Side-chain edits to a minibinder against a bacterial four helix bundle protein

The starting design is a helical minibinder of 65 residues that rests its first and third helices against the target, a bacterial four helix bundle protein. All structures and binding effects described here, however plausible, are computed predictions rather than measurements.

Target sequence: MTIKTKFDLEERTTEFAKSVIHLCKTLPFSPINERLISQLVGAAGSIGANYREANDALGKKDFLQRMRISRREAKETIHWLELIAEANENKRQEIELLYQEATELKKILSAIINKTEAINQSIS

Starting design: MTFMKELVKEVFKEFVDAIAKLKPEISKEEIIEENKEDYEAMLKNGTDMVRMMEIIEELKKKLKQ

Predicted complex (target, then binder):
């Protein structure tokens, strides 16, 4: 049986959040990291949570609302990754990979949002 | 039907229309049949829609040439 899950955006956002959790487990426990980890994990997990809610939407308005929240969480995740990289320079390479993936997720979500907004303006 | 599935249907229609304009010797029915498995996968998973949107933009660029 062929598993198509690696290109499934629901699963891709879940795998991203798992990778963030894996990174966070390797970080030293300190007041700075405790605060940053809490923020990063929350935002990263919310990307997929809101995307999954969007996939259950019956109407355009609810779909867009959930998609826009998911994109906002991706933007916040990028911000927290920048801050956690400052606090944990010894993990910079791993954090950079997550930064790149969060940026790609933001772009994907933006493409879907932009396409949805354009449908009512389509001539075809 | 969920809104995501409506969006996938619209994207697929744009894909078929773009190919039919670029290759008028191929009927829309043939284009649909050749891509039916990918379309059904998109409806089920929703994952490849962004890739198909990128292909549509490339086809539109070719149509302007």
């Amino acid at each position: 049986m062929t598993i198509k899950t690696k290109f499934d955006l629901e699963e891709r956002t879940t795998e991203f959040a798992k990778s963030v959790i894996h990174l966070c487990k390797t970080l030293p426990f300190s007041p700075i990291n405790e605060r940053l980890i809490s923020q990063l994990v929350g935002a990263a997990g919310s990307i997929g949570a809101n995307y999954r809610e969007a996939n259950d939407a019956l109407g355009k308005k609810d779909f867009l609302q959930r998609m826009r929240i998911s994109r906002r969480e991706a933007k916040e995740t990028i911000h927290w990754l920048e801050l956690i990289a400052e606090a944990n320079e010894n993990k910079r390479q791993e954090i950079e990979l997550l930064y790149q993936e969060a940026t790609e997720l933001k772009k994907i979500l933006s493409a879907i949002i932009n396409k949805t907004e354009a449908i009512n303006q389509s001539i075809s | 039907m969920t809104f995501m599935k409506e969006l996938v249907k619209e994207v697929f229609k744009e894909f078929v229309d773009a190919i039919a304009k670029l290759k008028p010797e191929i009927s829309k029915e043939e284009i649909i049949e050749e891509n039916k498995e990918d379309y059904e996968a998109m409806l089920k998973n929703g994952t490849d829609m962004v890739r198909m949107m990128e292909i549509i933009e490339e086809l539109k660029k070719k149509l302007k040439q």

On the binder's first helix, Phe3 lies against target Gly59, Lys60, Phe63 and Thr116 and shares a backbone hydrogen bond with target Ala57. Binder Met4 meets target Tyr51 and Phe63, while binder Leu7 meets target Phe63 and Ile119. Farther along, Glu10 touches target Ile119, Val11 leans on target Lys115, and Glu14 forms a salt bridge with that lysine.

On the binder's third helix, Met49, Val50 and Met53 together cover target Ala111, Ile112 and Lys115. Binder Thr47 sits against a target loop at Phe7 and Asp8, hydrogen bonding to the backbone of Phe7. This design is the first running best.

1. M53E gives lower predicted affinity than the starting design. In the binder's third helix, Met53 lies over target Ala111 and Lys115. Glutamate gains a salt bridge to the lysine but leaves the alanine, and among other shifts binder Thr47 loses its hold on target Phe7. The new charge pair apparently does not make up for the lost nonpolar cover.

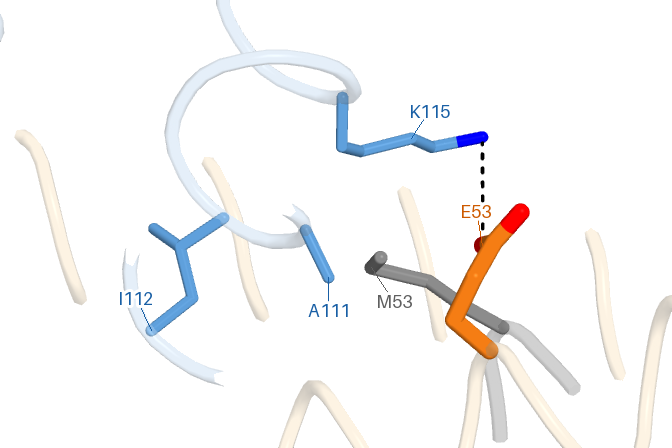
M53E is shown with the old side chain in gray, the new one in orange, and target Ala111, Ile112 and Lys115 in blue. Only one of the repeated predictions is pictured each time, with dashes for its possible hydrogen bonds; the text goes by what most predictions agree on, which may be fewer bonds.

2. With E14Y, predicted affinity is much lower. Glu14, in the binder's first helix, pairs with target Lys115, and a neutral tyrosine cannot supply that negative charge. The mutant has no reliably modelled position on the target, so the missing salt bridge is a likely cause but not a demonstrated one.

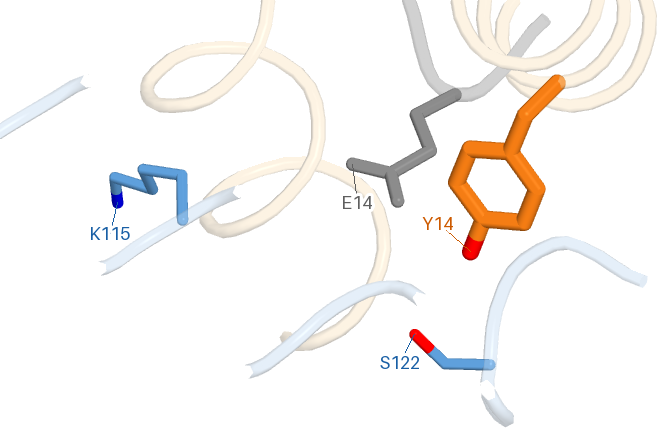
E14Y is shown with target Lys115 and Ser122.

3. M4L lowers predicted affinity. Methionine in the first helix reaches the rings of target Tyr51 and Phe63, whereas leucine touches target Asn55 instead. Binder Thr47 also parts from target Phe7. A long, flexible side chain with a polarizable sulfur probably fits these aromatic residues better than a shorter, branched one.

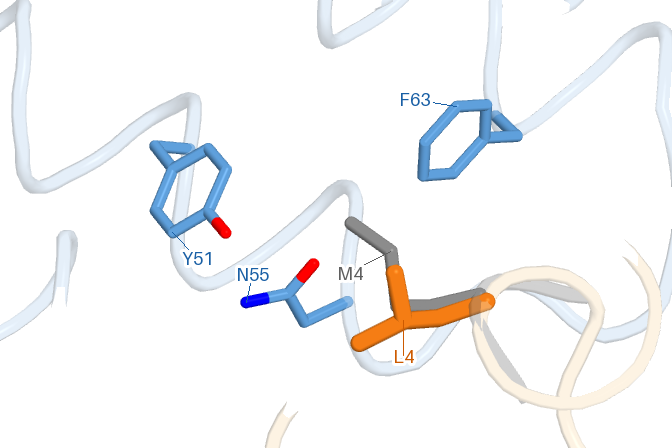
M4L appears beside target Tyr51, Asn55 and Phe63.

4. A41L leaves predicted affinity about the same. This position is in the binder's second helix, where neither alanine nor leucine keeps contact with the target. Binder Thr47 loses its contacts with target Phe7 here too, which suggests that they are dispensable. The edit is not kept.

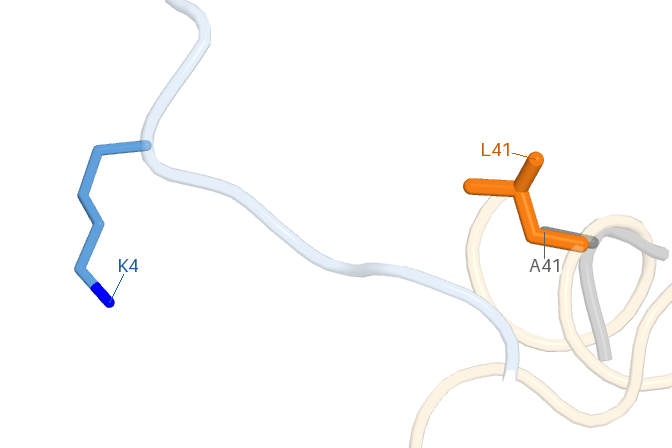
A41L is drawn with target Lys4.

5. Predicted affinity is much lower for L7F. Binder Leu7 sits against target Phe63 and Ile119, and with phenylalanine in its place the binder cannot be placed with confidence. A rigid ring may be too bulky for the space between the first helix and the target.

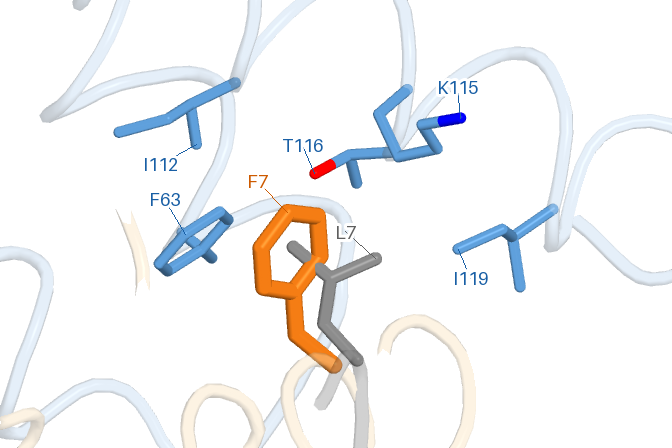
L7F is shown among target Phe63, Ile112, Lys115, Thr116 and Ile119.

6. D48Y gives higher predicted affinity. Asp48, in the binder's third helix, only grazes target Phe7, and tyrosine finds no lasting partner. Nearby, binder Asn45 gains a hydrogen bond to the backbone of target Leu9, while binder Thr47 lets go of target Phe7. The benefit may be indirect, since the tyrosine's own contacts do not explain it. This mutant becomes the running best, and D48Y is carried forward.

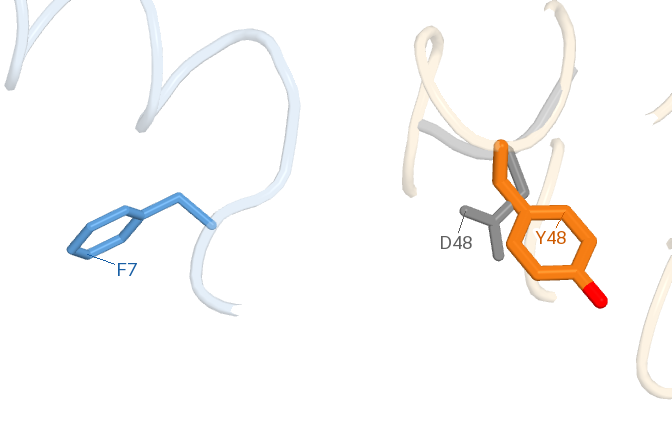
D48Y appears with target Phe7.

7. L7I takes predicted affinity much lower than that of the new running best. Here binder Leu7 contacts only target Phe63. Isoleucine keeps that contact and adds target Thr116 and Ile119, but the bond from binder Asn45 to target Leu9 disappears. Branching next to the backbone may alter how the first helix settles, so touching more residues need not mean fitting better.

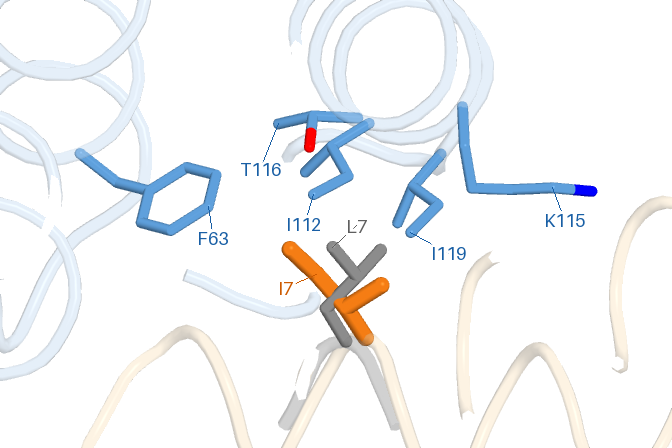
L7I is drawn among target Phe63, Ile112, Lys115, Thr116 and Ile119.

8. For V50W, predicted affinity is lower. Valine in the third helix fits against target Ala111 and Ile112, and tryptophan gives up both for target Ile108. Binder Asn45 trades its bond to target Leu9 for bonds to target Asp8 and Tyr51, and binder Thr47 returns to target Phe7. The large indole seems to rearrange a patch that suits a compact side chain.

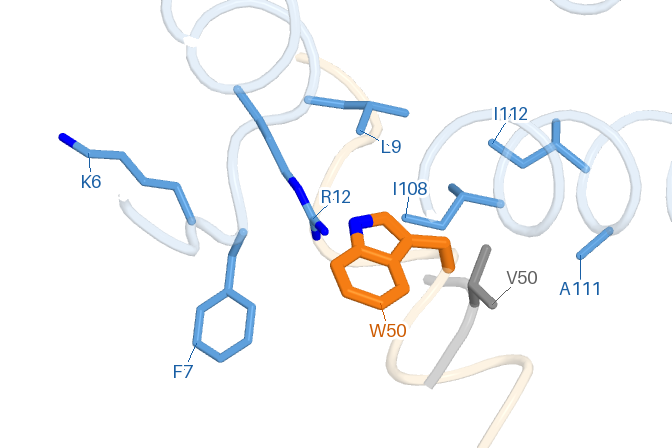
V50W is shown with target residues including Phe7, Leu9, Ile108, Ala111 and Ile112.

9. M49Y results in much lower predicted affinity. Both side chains contact target Ile112 from the third helix, but neighboring binder Val50 slides from target Ala111 to Ile108. The stiffer ring may displace the helix, although so modest a change in contacts does not fully explain the size of the drop.

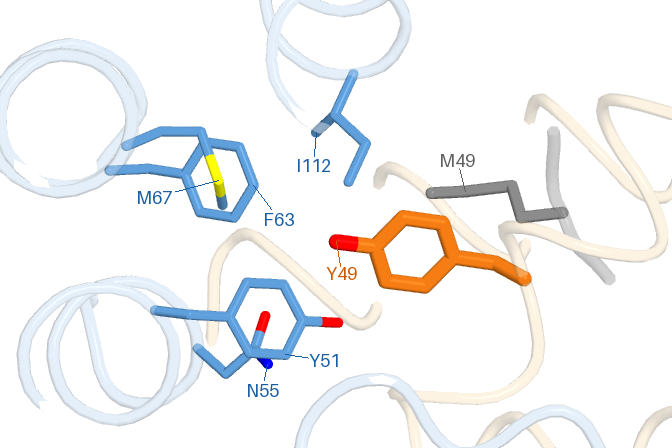
M49Y appears among target Tyr51, Asn55, Phe63, Met67 and Ile112.

10. After E14D, predicted affinity is essentially unchanged. Aspartate is one methylene shorter than glutamate, yet it still forms the salt bridge with target Lys115. Charge therefore appears to matter more than reach at this position. The running best keeps Glu14.

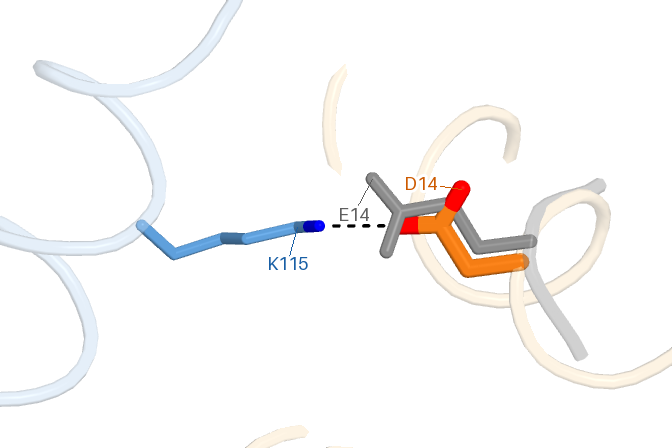
E14D is drawn with target Lys115.

11. E14Y, now made alongside the retained Tyr48, gives much lower predicted affinity. Once more the acidic partner of target Lys115 is removed, and no trustworthy bound arrangement emerges. Set beside the tolerated aspartate, this points to a need for negative charge, though tyrosine's bulk could also contribute.

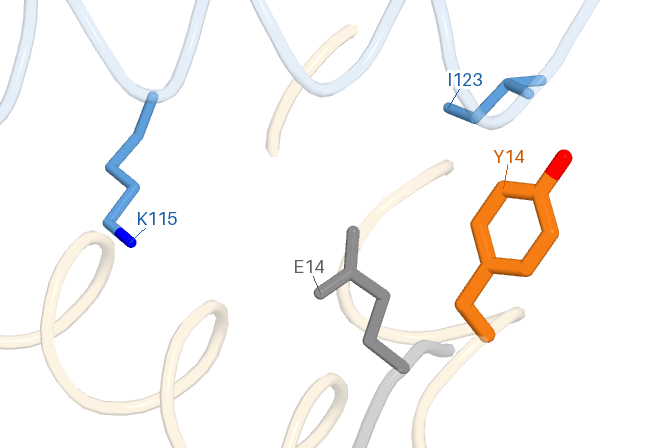
E14Y is shown with target Lys115 and Ile123.

12. Predicted affinity holds about level with K44H. From the binder's second helix, lysine and histidine alike only brush target Asp8, so there is little direct interaction to lose. The bond from binder Asn45 to target Leu9 goes without evident cost, a warning against blaming other drops on that bond alone. The edit is not carried forward.

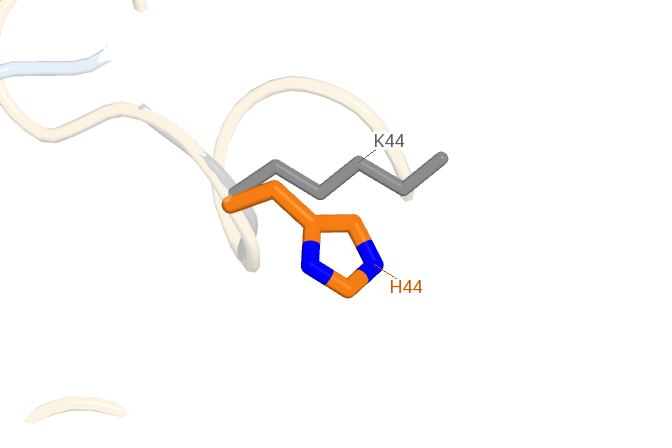
K44H is shown with no target residue near enough to draw.

13. N45V makes predicted affinity much lower. Asn45, in the loop before the binder's third helix, rests on target Asp8 and hydrogen bonds to the backbone of target Leu9. Valine touches target Phe7 and Asp8, but its side chain cannot form hydrogen bonds. The target's exposed loop backbone probably prefers a polar neighbor, and valine may also fit the binder's turn poorly.

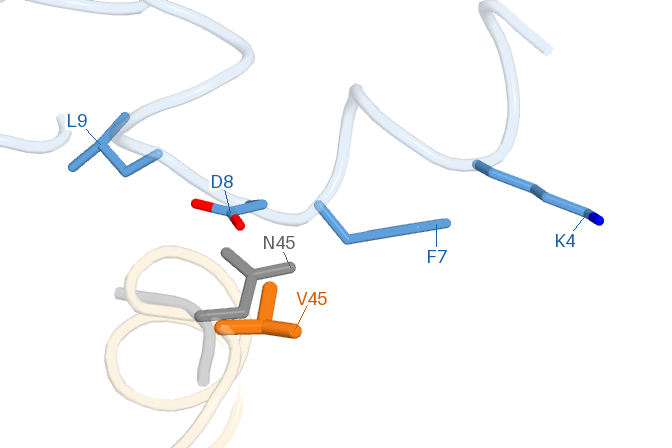
N45V appears with target Lys4, Phe7, Asp8 and Leu9.

14. With V8L, predicted affinity is far lower. Neither side chain at this first-helix position stays in contact with the target. Elsewhere, binder Leu7 gains target Ile119, binder Thr47 regains its bond to target Phe7, and binder Asn45 loses its bond to target Leu9. These shifts offer no clear explanation, and the larger residue might instead disturb the binder's own packing.

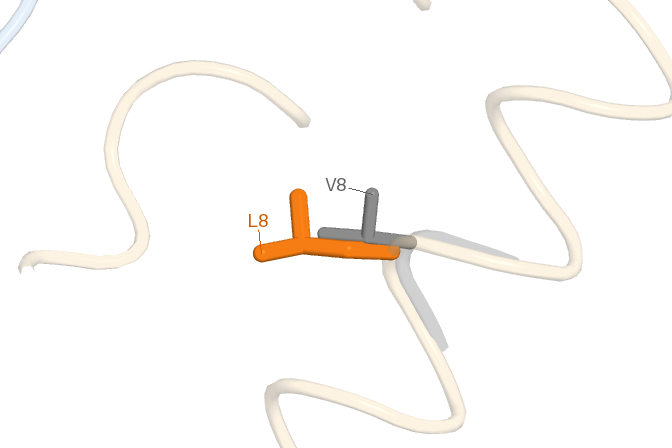
V8L is drawn without target residues, as none lies close enough.

15. The V11W mutant has much lower predicted affinity. Binder Val11 lies against target Lys115, one helical turn from the Glu14 salt bridge. With tryptophan there, the binder's placement becomes uncertain, plausibly because the ring crowds the lysine and holds the first helix away.

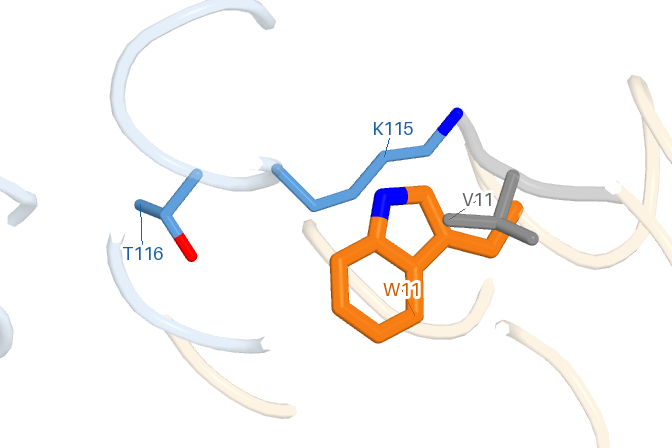
V11W is shown beside target Lys115 and Thr116.

16. G46Y makes little difference to predicted affinity. Gly46, at the start of the binder's third helix, has only glancing contact with target Leu9, Tyr51 and Ile112. Tyrosine likewise just skims target Tyr51 and Asn55. Binder Asn45 loses its bond to target Leu9, binder Met49 leaves target Ile112, and the binder's Lys60 approaches the like-charged target Lys115. The ring seems to be accommodated without finding a snug fit, and the edit is not kept.

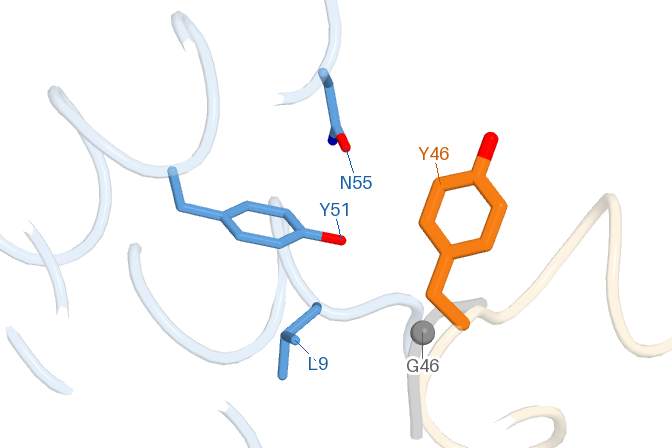
G46Y appears with target Leu9, Tyr51 and Asn55.

17. G46A gives much higher predicted affinity. Where glycine scarcely reaches target Leu9, Tyr51 and Ile112, alanine's methyl group settles against Leu9. It probably fills a small nonpolar gap that tyrosine does not, and it may also steady the start of the helix. This mutant becomes the running best.

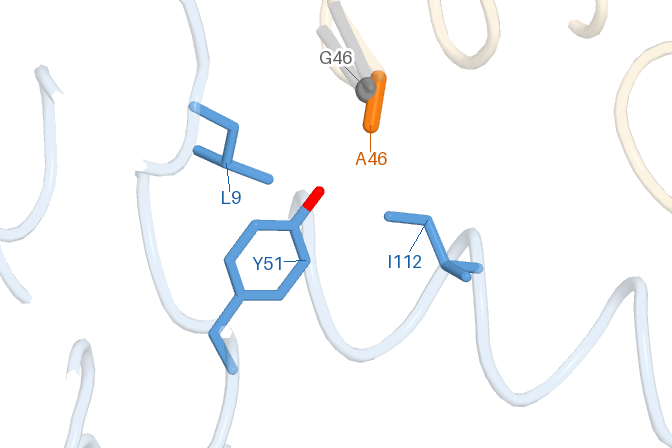
G46A is drawn with target Leu9, Tyr51 and Ile112.

The best design overall is G46A/D48Y, with much higher predicted affinity than the starting design.

Final design: MTFMKELVKEVFKEFVDAIAKLKPEISKEEIIEENKEDYEAMLKNATYMVRMMEIIEELKKKLKQ

Its confidently modelled interface keeps most of the original contacts with the target's helices, while the grip on the target's loop has changed. Binder Ala46 rests on target Leu9, and binder Asn45 lies against target Asp8 while hydrogen bonding to target Thr5 and the backbone of target Phe7 and Leu9.

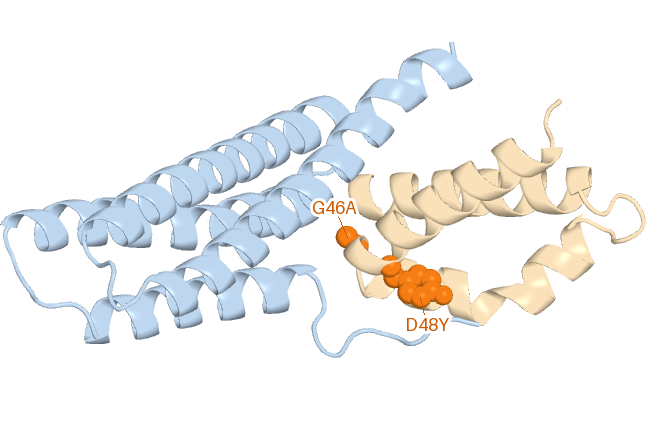
The whole final complex is shown with the target in pale blue, the binder in pale orange, and the G46A/D48Y side chains as orange spheres.

For this target, the predictions favor closely sized nonpolar side chains against its helices. On the binder these are Met4 and Leu7 at target Phe63, Val11 at target Lys115, and Met49, Val50 and Met53 over target Ala111 and Ile112. Binder Phe3 also makes broad contact, though no edit tests it. An acidic residue at binder position 14, either glutamate or aspartate, is favored opposite target Lys115.

Near the target's loop, the predictions favor a binder with hydrogen-bonding Asn45 and small, nonpolar Ala46. They also prefer tyrosine to aspartate at position 48, for less clear reasons. They disfavor aromatic replacements at binder positions 7, 11, 14, 49 and 50, glutamate at 53 and valine at 45. Even conservative edits such as M4L, L7I and V8L lower predicted affinity, so shape appears to matter as much as hydrophobicity.